# Reading a minibinder's interface with XapR

The starting design is a 67-residue minibinder that lays two helices against XapR, a DNA-binding transcriptional activator from Acetobacteraceae. All structures and binding effects here are computed, and none has been measured.

Target sequence: MGSHQNNAQTDQNLLFRLIVSGQISLTSLVEALAVAEHRNFRKAGETLQISQSSISNRIATLEGIIGFRLFERRNGVHVTYEGQQFLSVINEAVRLMVGVQSSSAGGFLRNILDRFVKYSPYVRLVSGEFAPDLLISGLRQREIDIAFTPDVPPPRTLAHDILCVMPLWTETMMAALSEHDPVAMQDTVTWNDLADHTFLVRREGMGSWLMAQALPYLEQHGAPPRIEHMIVGRDTLLADVVRRQAVALTSAATTSLSVPGVRLLPLAGDPIALTFHALWSRQNHNPALQTLLKLVRTVKPPNVSDAT

Starting design: SKKRRAKAILDAAQQAQDQFQRRMRDIRNDPDFGDGDDEKRLFLARAQSQYLKIMLIILKELQRVLS

Predicted structure:
Amino acid sequence: MGSHQNNAQTDQNLLFRLIVSGQISLTSLVEALAVAEHRNFRKAGETLQISQSSISNRIATLEGIIGFRLFERRNGVHVTYEGQQFLSVINEAVRLMVGVQSSSAGGFLRNILDRFVKYSPYVRLVSGEFAPDLLISGLRQREIDIAFTPDVPPPRTLAHDILCVMPLWTETMMAALSEHDPVAMQDTVTWNDLADHTFLVRREGMGSWLMAQALPYLEQHGAPPRIEHMIVGRDTLLADVVRRQAVALTSAATTSLSVPGVRLLPLAGDPIALTFHALWSRQNHNPALQTLLKLVRTVKPPNVSDAT
Amino acid sequence: SKKRRAKAILDAAQQAQDQFQRRMRDIRNDPDFGDGDDEKRLFLARAQSQYLKIMLIILKELQRVLS
């Protein structure tokens, strides 16, 4: 199923590696694009002022390197399906896939990503929120270039997948409640206050990890909490918190969102600190990753100690 | 004209490619950038990023000229 499961991120990374290694010339990409626009090798050659035989030979060499044909010549020159995917990727800059498990609408992550976009205008920044296991597999397969998560794999997994880790910032765990919930009238909430609520947990993001951190505190007070897993966005989850007078665990970054009827309250007692880390593969050679890592090191928050 | 601009774009692509390959070789062979791949990694990544920026400019300008 590899050919049917390839995505634009994987194809773009391979293309850019072949370009920066010198295996694919930039001139051959110019020539391929000209053939695609003209749908005619002779016309492309006339426009670029090179012989048709030269352009044909270099396209054939390119096709040999990438392992598939870009063009077919049945009833004129047509771009193949694989050719369309390949050529659409060269119309974009280096792509950087960021896996997030916190809101990027505020705080340190927003600052970093906003500055990165300004600093690297030719890098296409793409963000995704992933379930925890898909985040790790994506990093291993270099489908995700870098992840920002409090859920650091154990040392054995880091070594096996050759993952680097760098601590960046800390947030506190928060409970999201309906503003009409009597418990929400307080400045903080206790685990006892929450024990009889249904906990709503999103599949994507860090919700399952947050719930795992909370379970020891909730189970100290009796029966296990009621937990319902959902396949929804964060805004829909929070709307259901209000509608059902349920609870969701989240982080302080969620305070940058405005969802009607939701109150975010810290937990009473010692706060549960959520230390977010950057995770990336040491074997990831995407040049945009190195640029982002430099920026991250430059703007590191002052209250996070180095874990090097 | 279209042909003149397209040819200039192809020539710019060749020049950018040659300059990039020279820059990469210079970084790899010059001890002033360090003695190992880890020490040179940032310099190599910067050169690669600059080349990819030039690639985008060249390919987008070609699309504009050919459209």

On the binder's first helix, Leu10 rests against the target's Thr27, Val30, Leu48 and Ile50, while Gln17 hydrogen-bonds to the backbone of target Leu26. The second helix presents Tyr51, Leu52, Met55, Leu59 and Leu62 to a nonpolar surface that includes the target's Phe16, Ile19, Leu26, Val30 and Leu33.

Each variant is made from, and compared with, the best design so far, called the incumbent. Edits always name binder residues.

## Along the second helix

What happens with Leu62 to Met and Leu66 to Arg?

Prediction: Affinity falls sharply, and the starting design stays. Near the helix's end, Leu62 covers the target's Val30 and Leu33, and Leu66 meets its Ala34 and Glu37. The variant has no reliable placement. Losing leucine's fit may be the cause, but neither edit is tested alone.

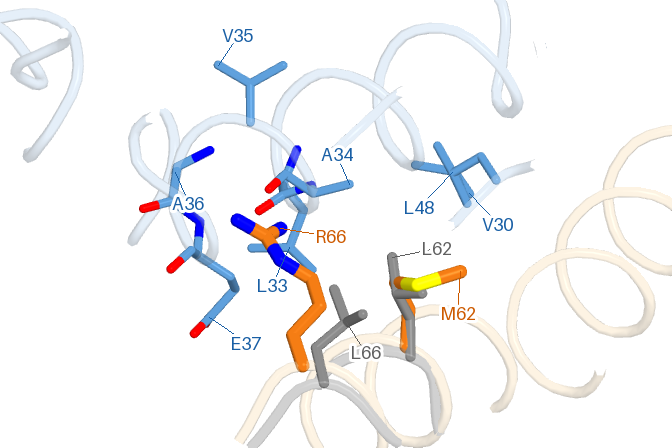
Leu62 to Met and Leu66 to Arg, overlaid on the earlier pose near target Val30, Leu33, Ala34 and Glu37, with old side chains gray, new ones orange and target residues blue. Throughout, dashed lines are the polar contacts of just the one model drawn; the description keeps to bonds found in a majority of the models.

How do Arg46 to Trp and Ser49 to Val fare?

Prediction: The pair brings a steep fall in affinity and is dropped. Neither original residue touches the target steadily, and the variant cannot be placed with confidence, so contacts offer no explanation.

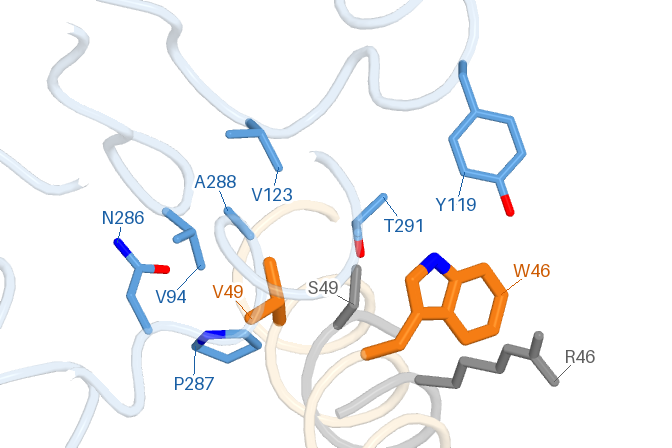
Arg46 to Trp and Ser49 to Val, overlaid on the earlier pose near target Tyr119, Val123 and Pro287.

## Around the target's Val20 and Pro287

What does Gln48 to Lys do?

Prediction: Affinity rises, making this variant the incumbent. Both side chains lie against the target's Val20. Lysine's longer run of methylenes may suit that nonpolar neighbor, though no new contact accounts for the gain.

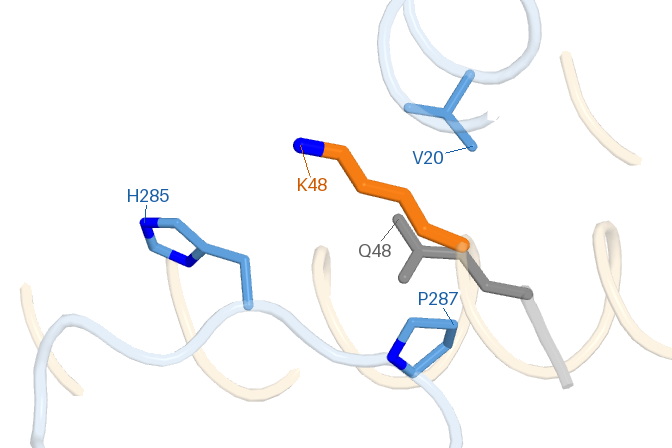
Gln48 to Lys beside target Val20, His285 and Pro287.

What follows from Phe20 to Tyr with Lys53 to His?

Prediction: Affinity rises, and both edits are carried forward. On the first helix, Tyr20 keeps the ring contact with target Val20 and adds a hydrogen bond to its backbone, something phenylalanine's side chain cannot do. Position 53 trades packing against target Tyr122 for a hydrogen bond to Thr291. The binder's Ile57, Lys60 and Glu61 now reach Tyr122. Either edit could be responsible.

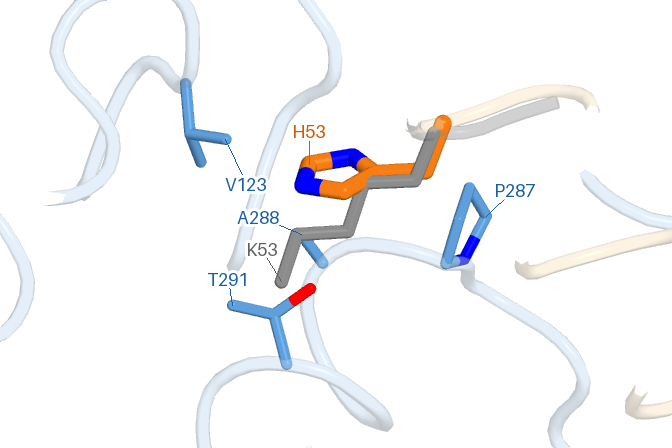
Lys53 to His near target Pro287, Ala288 and Thr291, with the old binder overlaid on the new pose.

How does the design respond to Arg41 to Glu and Ser49 to Leu?

Prediction: A rise in affinity makes this the new incumbent. Neither position had a steady partner before. Glu41 now meets the target's Lys294, and Leu49 settles among its Val94, Val123, Pro287 and Ala288, a nonpolar patch that plausibly favors leucine over small, polar serine. The binder shifts, so that His53 touches target Tyr122 while Ile57, Lys60 and Glu61 leave it. The edits' separate contributions are unknown.

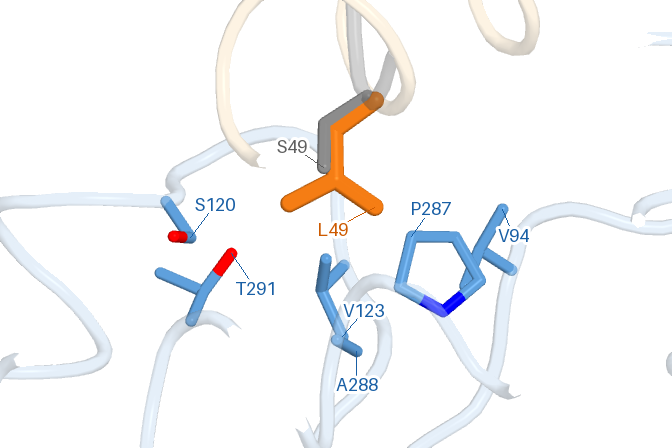
Ser49 to Leu among target Val94, Val123, Pro287 and Ala288, with the old binder overlaid on the new pose.

## The target's Asn91 loop and nearby surfaces

What comes of Lys60 to Arg?

Prediction: Affinity is about the same, so the incumbent stands. Arginine keeps lysine's hydrogen bond to the backbone of target Asn91 but loses the packing there. Either long, positive donor seems adequate.

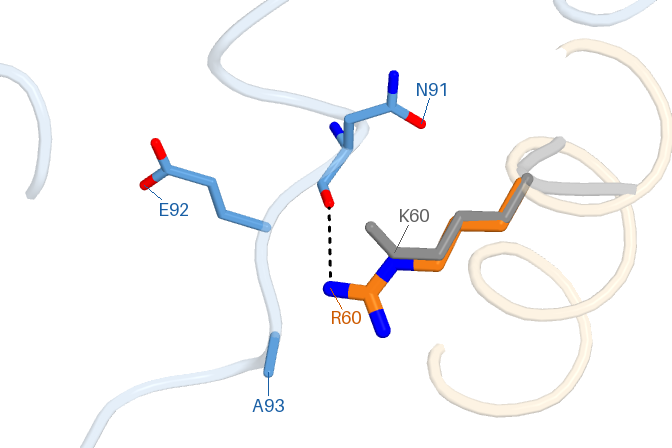
Lys60 to Arg beside target Asn91, Glu92 and Ala93.

What is the effect of Gln63 to Met?

Prediction: Affinity falls a long way, and the edit is set aside. In the incumbent, Gln63 lies against target Leu33. Methionine would seem a reasonable partner for leucine, yet the variant finds no dependable pose. The contacts do not say why.

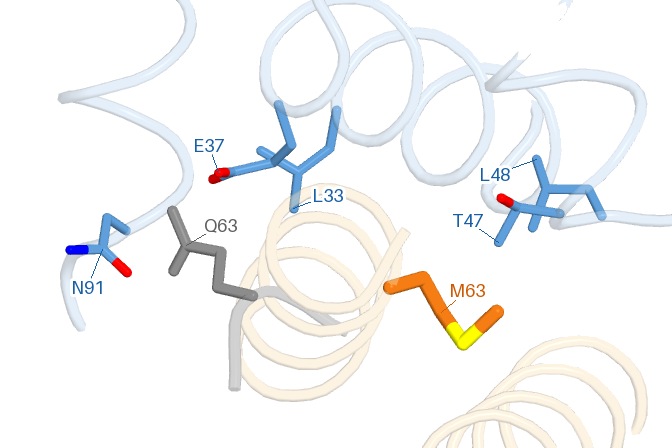
Gln63 to Met, overlaid on the earlier pose near target Leu33, Glu37 and Asn91.

Where does Leu49 to Tyr lead?

Prediction: It leads to a large fall in affinity, and leucine stays. The model no longer places the binder convincingly. The patch formed by target Val94, Val123, Pro287 and Ala288 may lack room for a rigid ring with a polar tip.

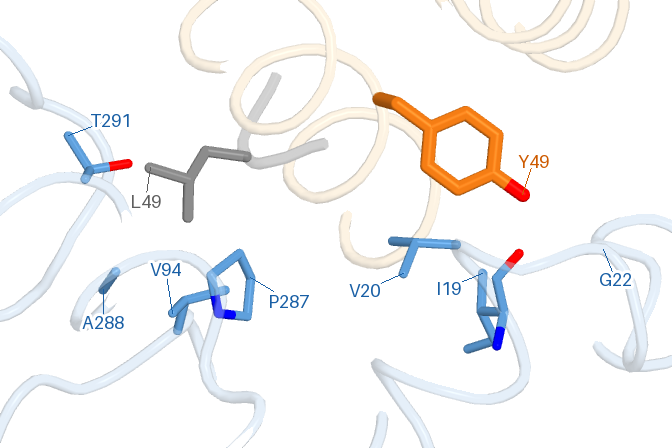
Leu49 to Tyr, overlaid on the earlier pose near target Val94, Pro287 and Ala288.

## Edges and core of the interface

What do Lys7 to Arg and Lys60 to Arg do together?

Prediction: Affinity holds roughly level, and neither edit is adopted. On the first helix, Arg7 still touches target Gln49 and adds hydrogen bonds to the backbone of target Leu48 and Gln49. Arg60 again bonds to the Asn91 backbone. Extra bonds at an edge may merely replace bonds to water.

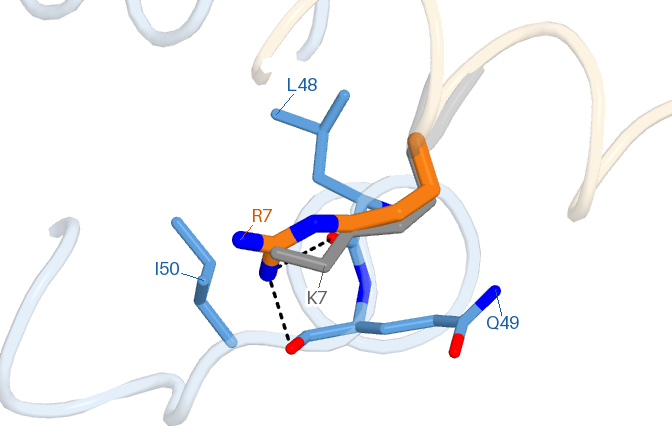
Lys7 to Arg beside target Leu48, Gln49 and Ile50.

What about Leu42 to Asn with Gln63 to Met?

Prediction: Affinity falls heavily, leaving the incumbent in place. Leu42 normally nestles against the target's Tyr119, Thr291 and Lys294, and Gln63 against its Leu33. The variant's pose is uncertain. Polar asparagine could spoil the packing, but Met63 alone already causes a large fall.

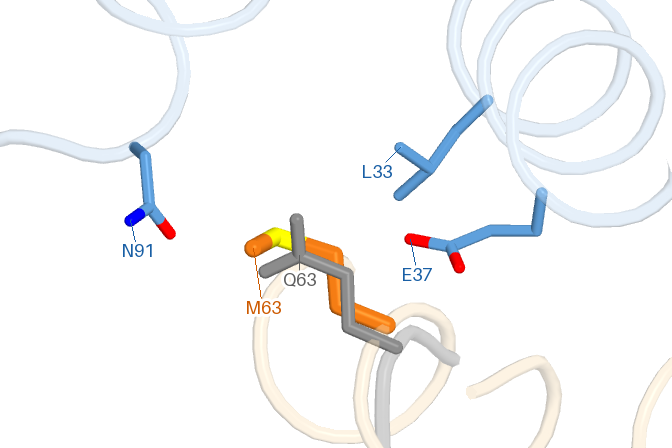
Gln63 to Met, overlaid on the earlier pose near target Leu33, Glu37 and Asn91.

How do Glu41 to Ile, Leu42 to Lys, Leu49 to Phe and Ile58 to Tyr combine?

Prediction: The set is discarded after a sharp fall in affinity. No trustworthy pose emerges. The edits disturb the contacts around target Lys294 and enlarge Ile58, which only grazes target Leu26 and Val30. Phe49 may crowd its patch, as suspected for tyrosine, but blame cannot be assigned.

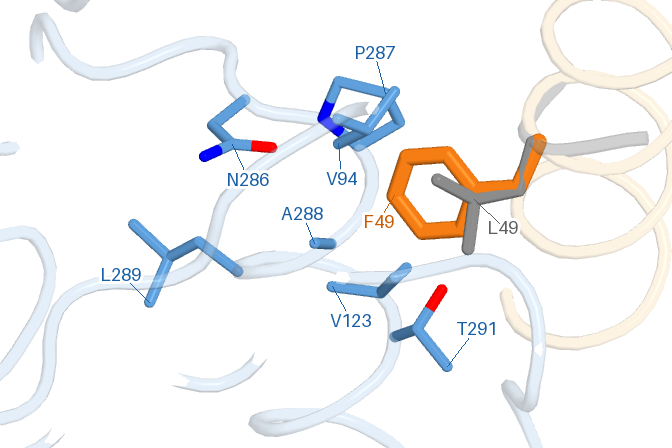
Leu49 to Phe, overlaid on the earlier pose near target Val94, Val123, Pro287 and Ala288.

What does Glu41 to Lys change?

Prediction: Affinity barely moves, and Glu41 is retained. Both residues lie against the target's Lys294. Since reversing the charge costs so little, attraction between these positions is probably minor.

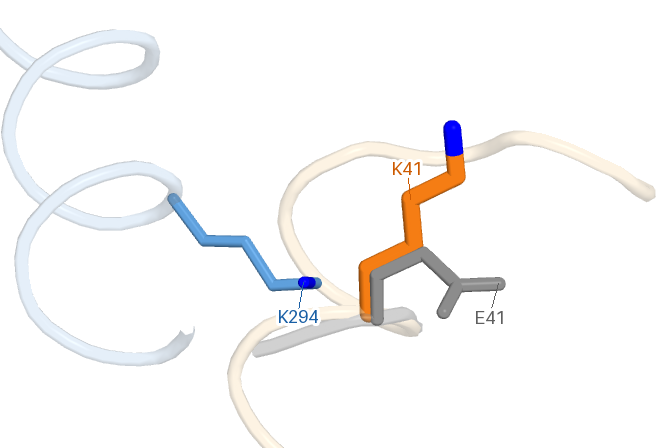
Glu41 to Lys beside target Lys294.

What results from Ala6 to Arg, Leu49 to Gln, Leu56 to Ile and Leu59 to Phe?

Prediction: Affinity falls far below that of the incumbent, which stays. Beforehand, Ala6 touches target Thr47, Leu49 fills its patch, Leu56 lines the Asn91 loop, and Leu59 sits among target Leu29, Val30, Leu33 and Ile90. Afterward the binder has no clear position. Added polarity at 49 and bulk at 59 are both suspects, though neither is isolated.

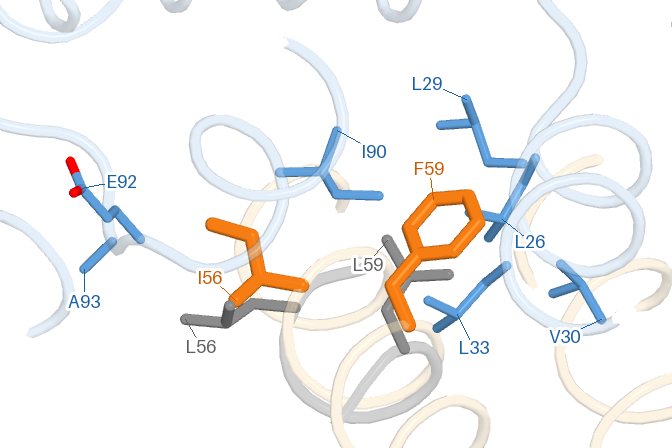
Leu56 to Ile and Leu59 to Phe, overlaid on the earlier pose near target Leu29, Leu33, Ile90 and Ala93.

How do Lys3 to Glu, Met55 to Ser, Lys60 to Arg and Gln63 to Met turn out?

Prediction: Affinity rises, and all four edits are kept. Glu3, like the lysine, only brushes the target around Thr47. Ser55 still touches target Ile19 and Leu26 but gives up Phe16 and Leu29, while the binder's Leu56 gains Phe16 and its Leu59 gains Leu26. Arg60 now bonds to the backbone of target Ile90 and Glu92 instead of Asn91, and Met63 takes over glutamine's contact with Leu33.

The smaller residue at 55 may let the helix reseat, though no edit can be credited individually. Met63, so costly alone, is accommodated in this company.

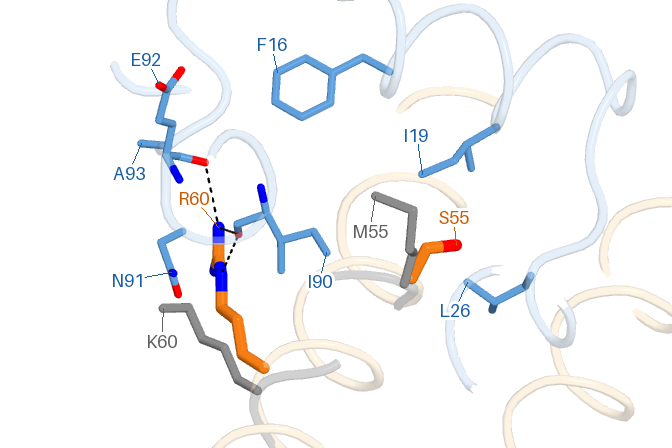
Met55 to Ser and Lys60 to Arg near target Phe16, Ile19, Leu26, Ile90 and Glu92.

## The whole interface

That variant is the overall best, with a confidently modelled interface and predicted affinity far above the start. It carries Glu3, Tyr20, Glu41, Lys48, Leu49, His53, Ser55, Arg60 and Met63.

Final design: SKERRAKAILDAAQQAQDQYQRRMRDIRNDPDFGDGDDEKELFLARAKLQYLHISLIILRELMRVLS

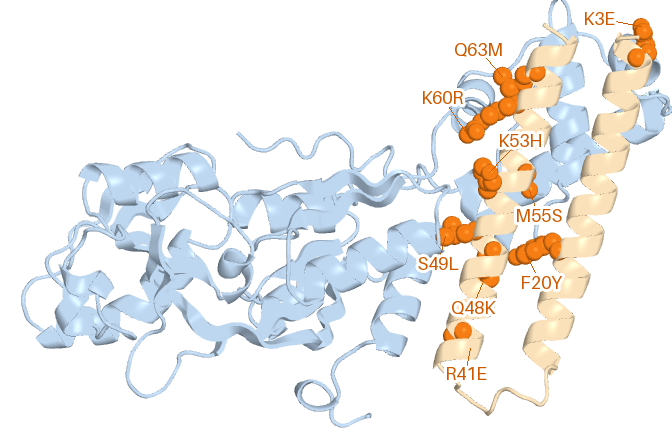
The final complex, with the target pale blue, the binder pale orange and side chains that differ from the start as orange spheres.

The predictions favor a binder that covers XapR's nonpolar surface from Phe16 to Leu33 with hydrophobic side chains, here Leu10, Tyr51, Leu52, Leu56, Leu59 and Leu62. Leucines at binder positions 42 and 49 extend that coverage toward target Tyr119 and Pro287.

At the margins, the favored design has hydrogen-bond donors for the target's backbone at binder positions 17, 20 and 60, and lysine at 48 beside target Val20. Position 41 accepts either charge.

The predictions argue against tyrosine at binder position 49 and, less directly, against other rings or polar residues there. Replacing Leu42, Leu59, Leu62 or Leu66 also looks risky, although those edits come only in combinations. Avoid Met63 as a lone edit, since it is favored only alongside Glu3, Ser55 and Arg60.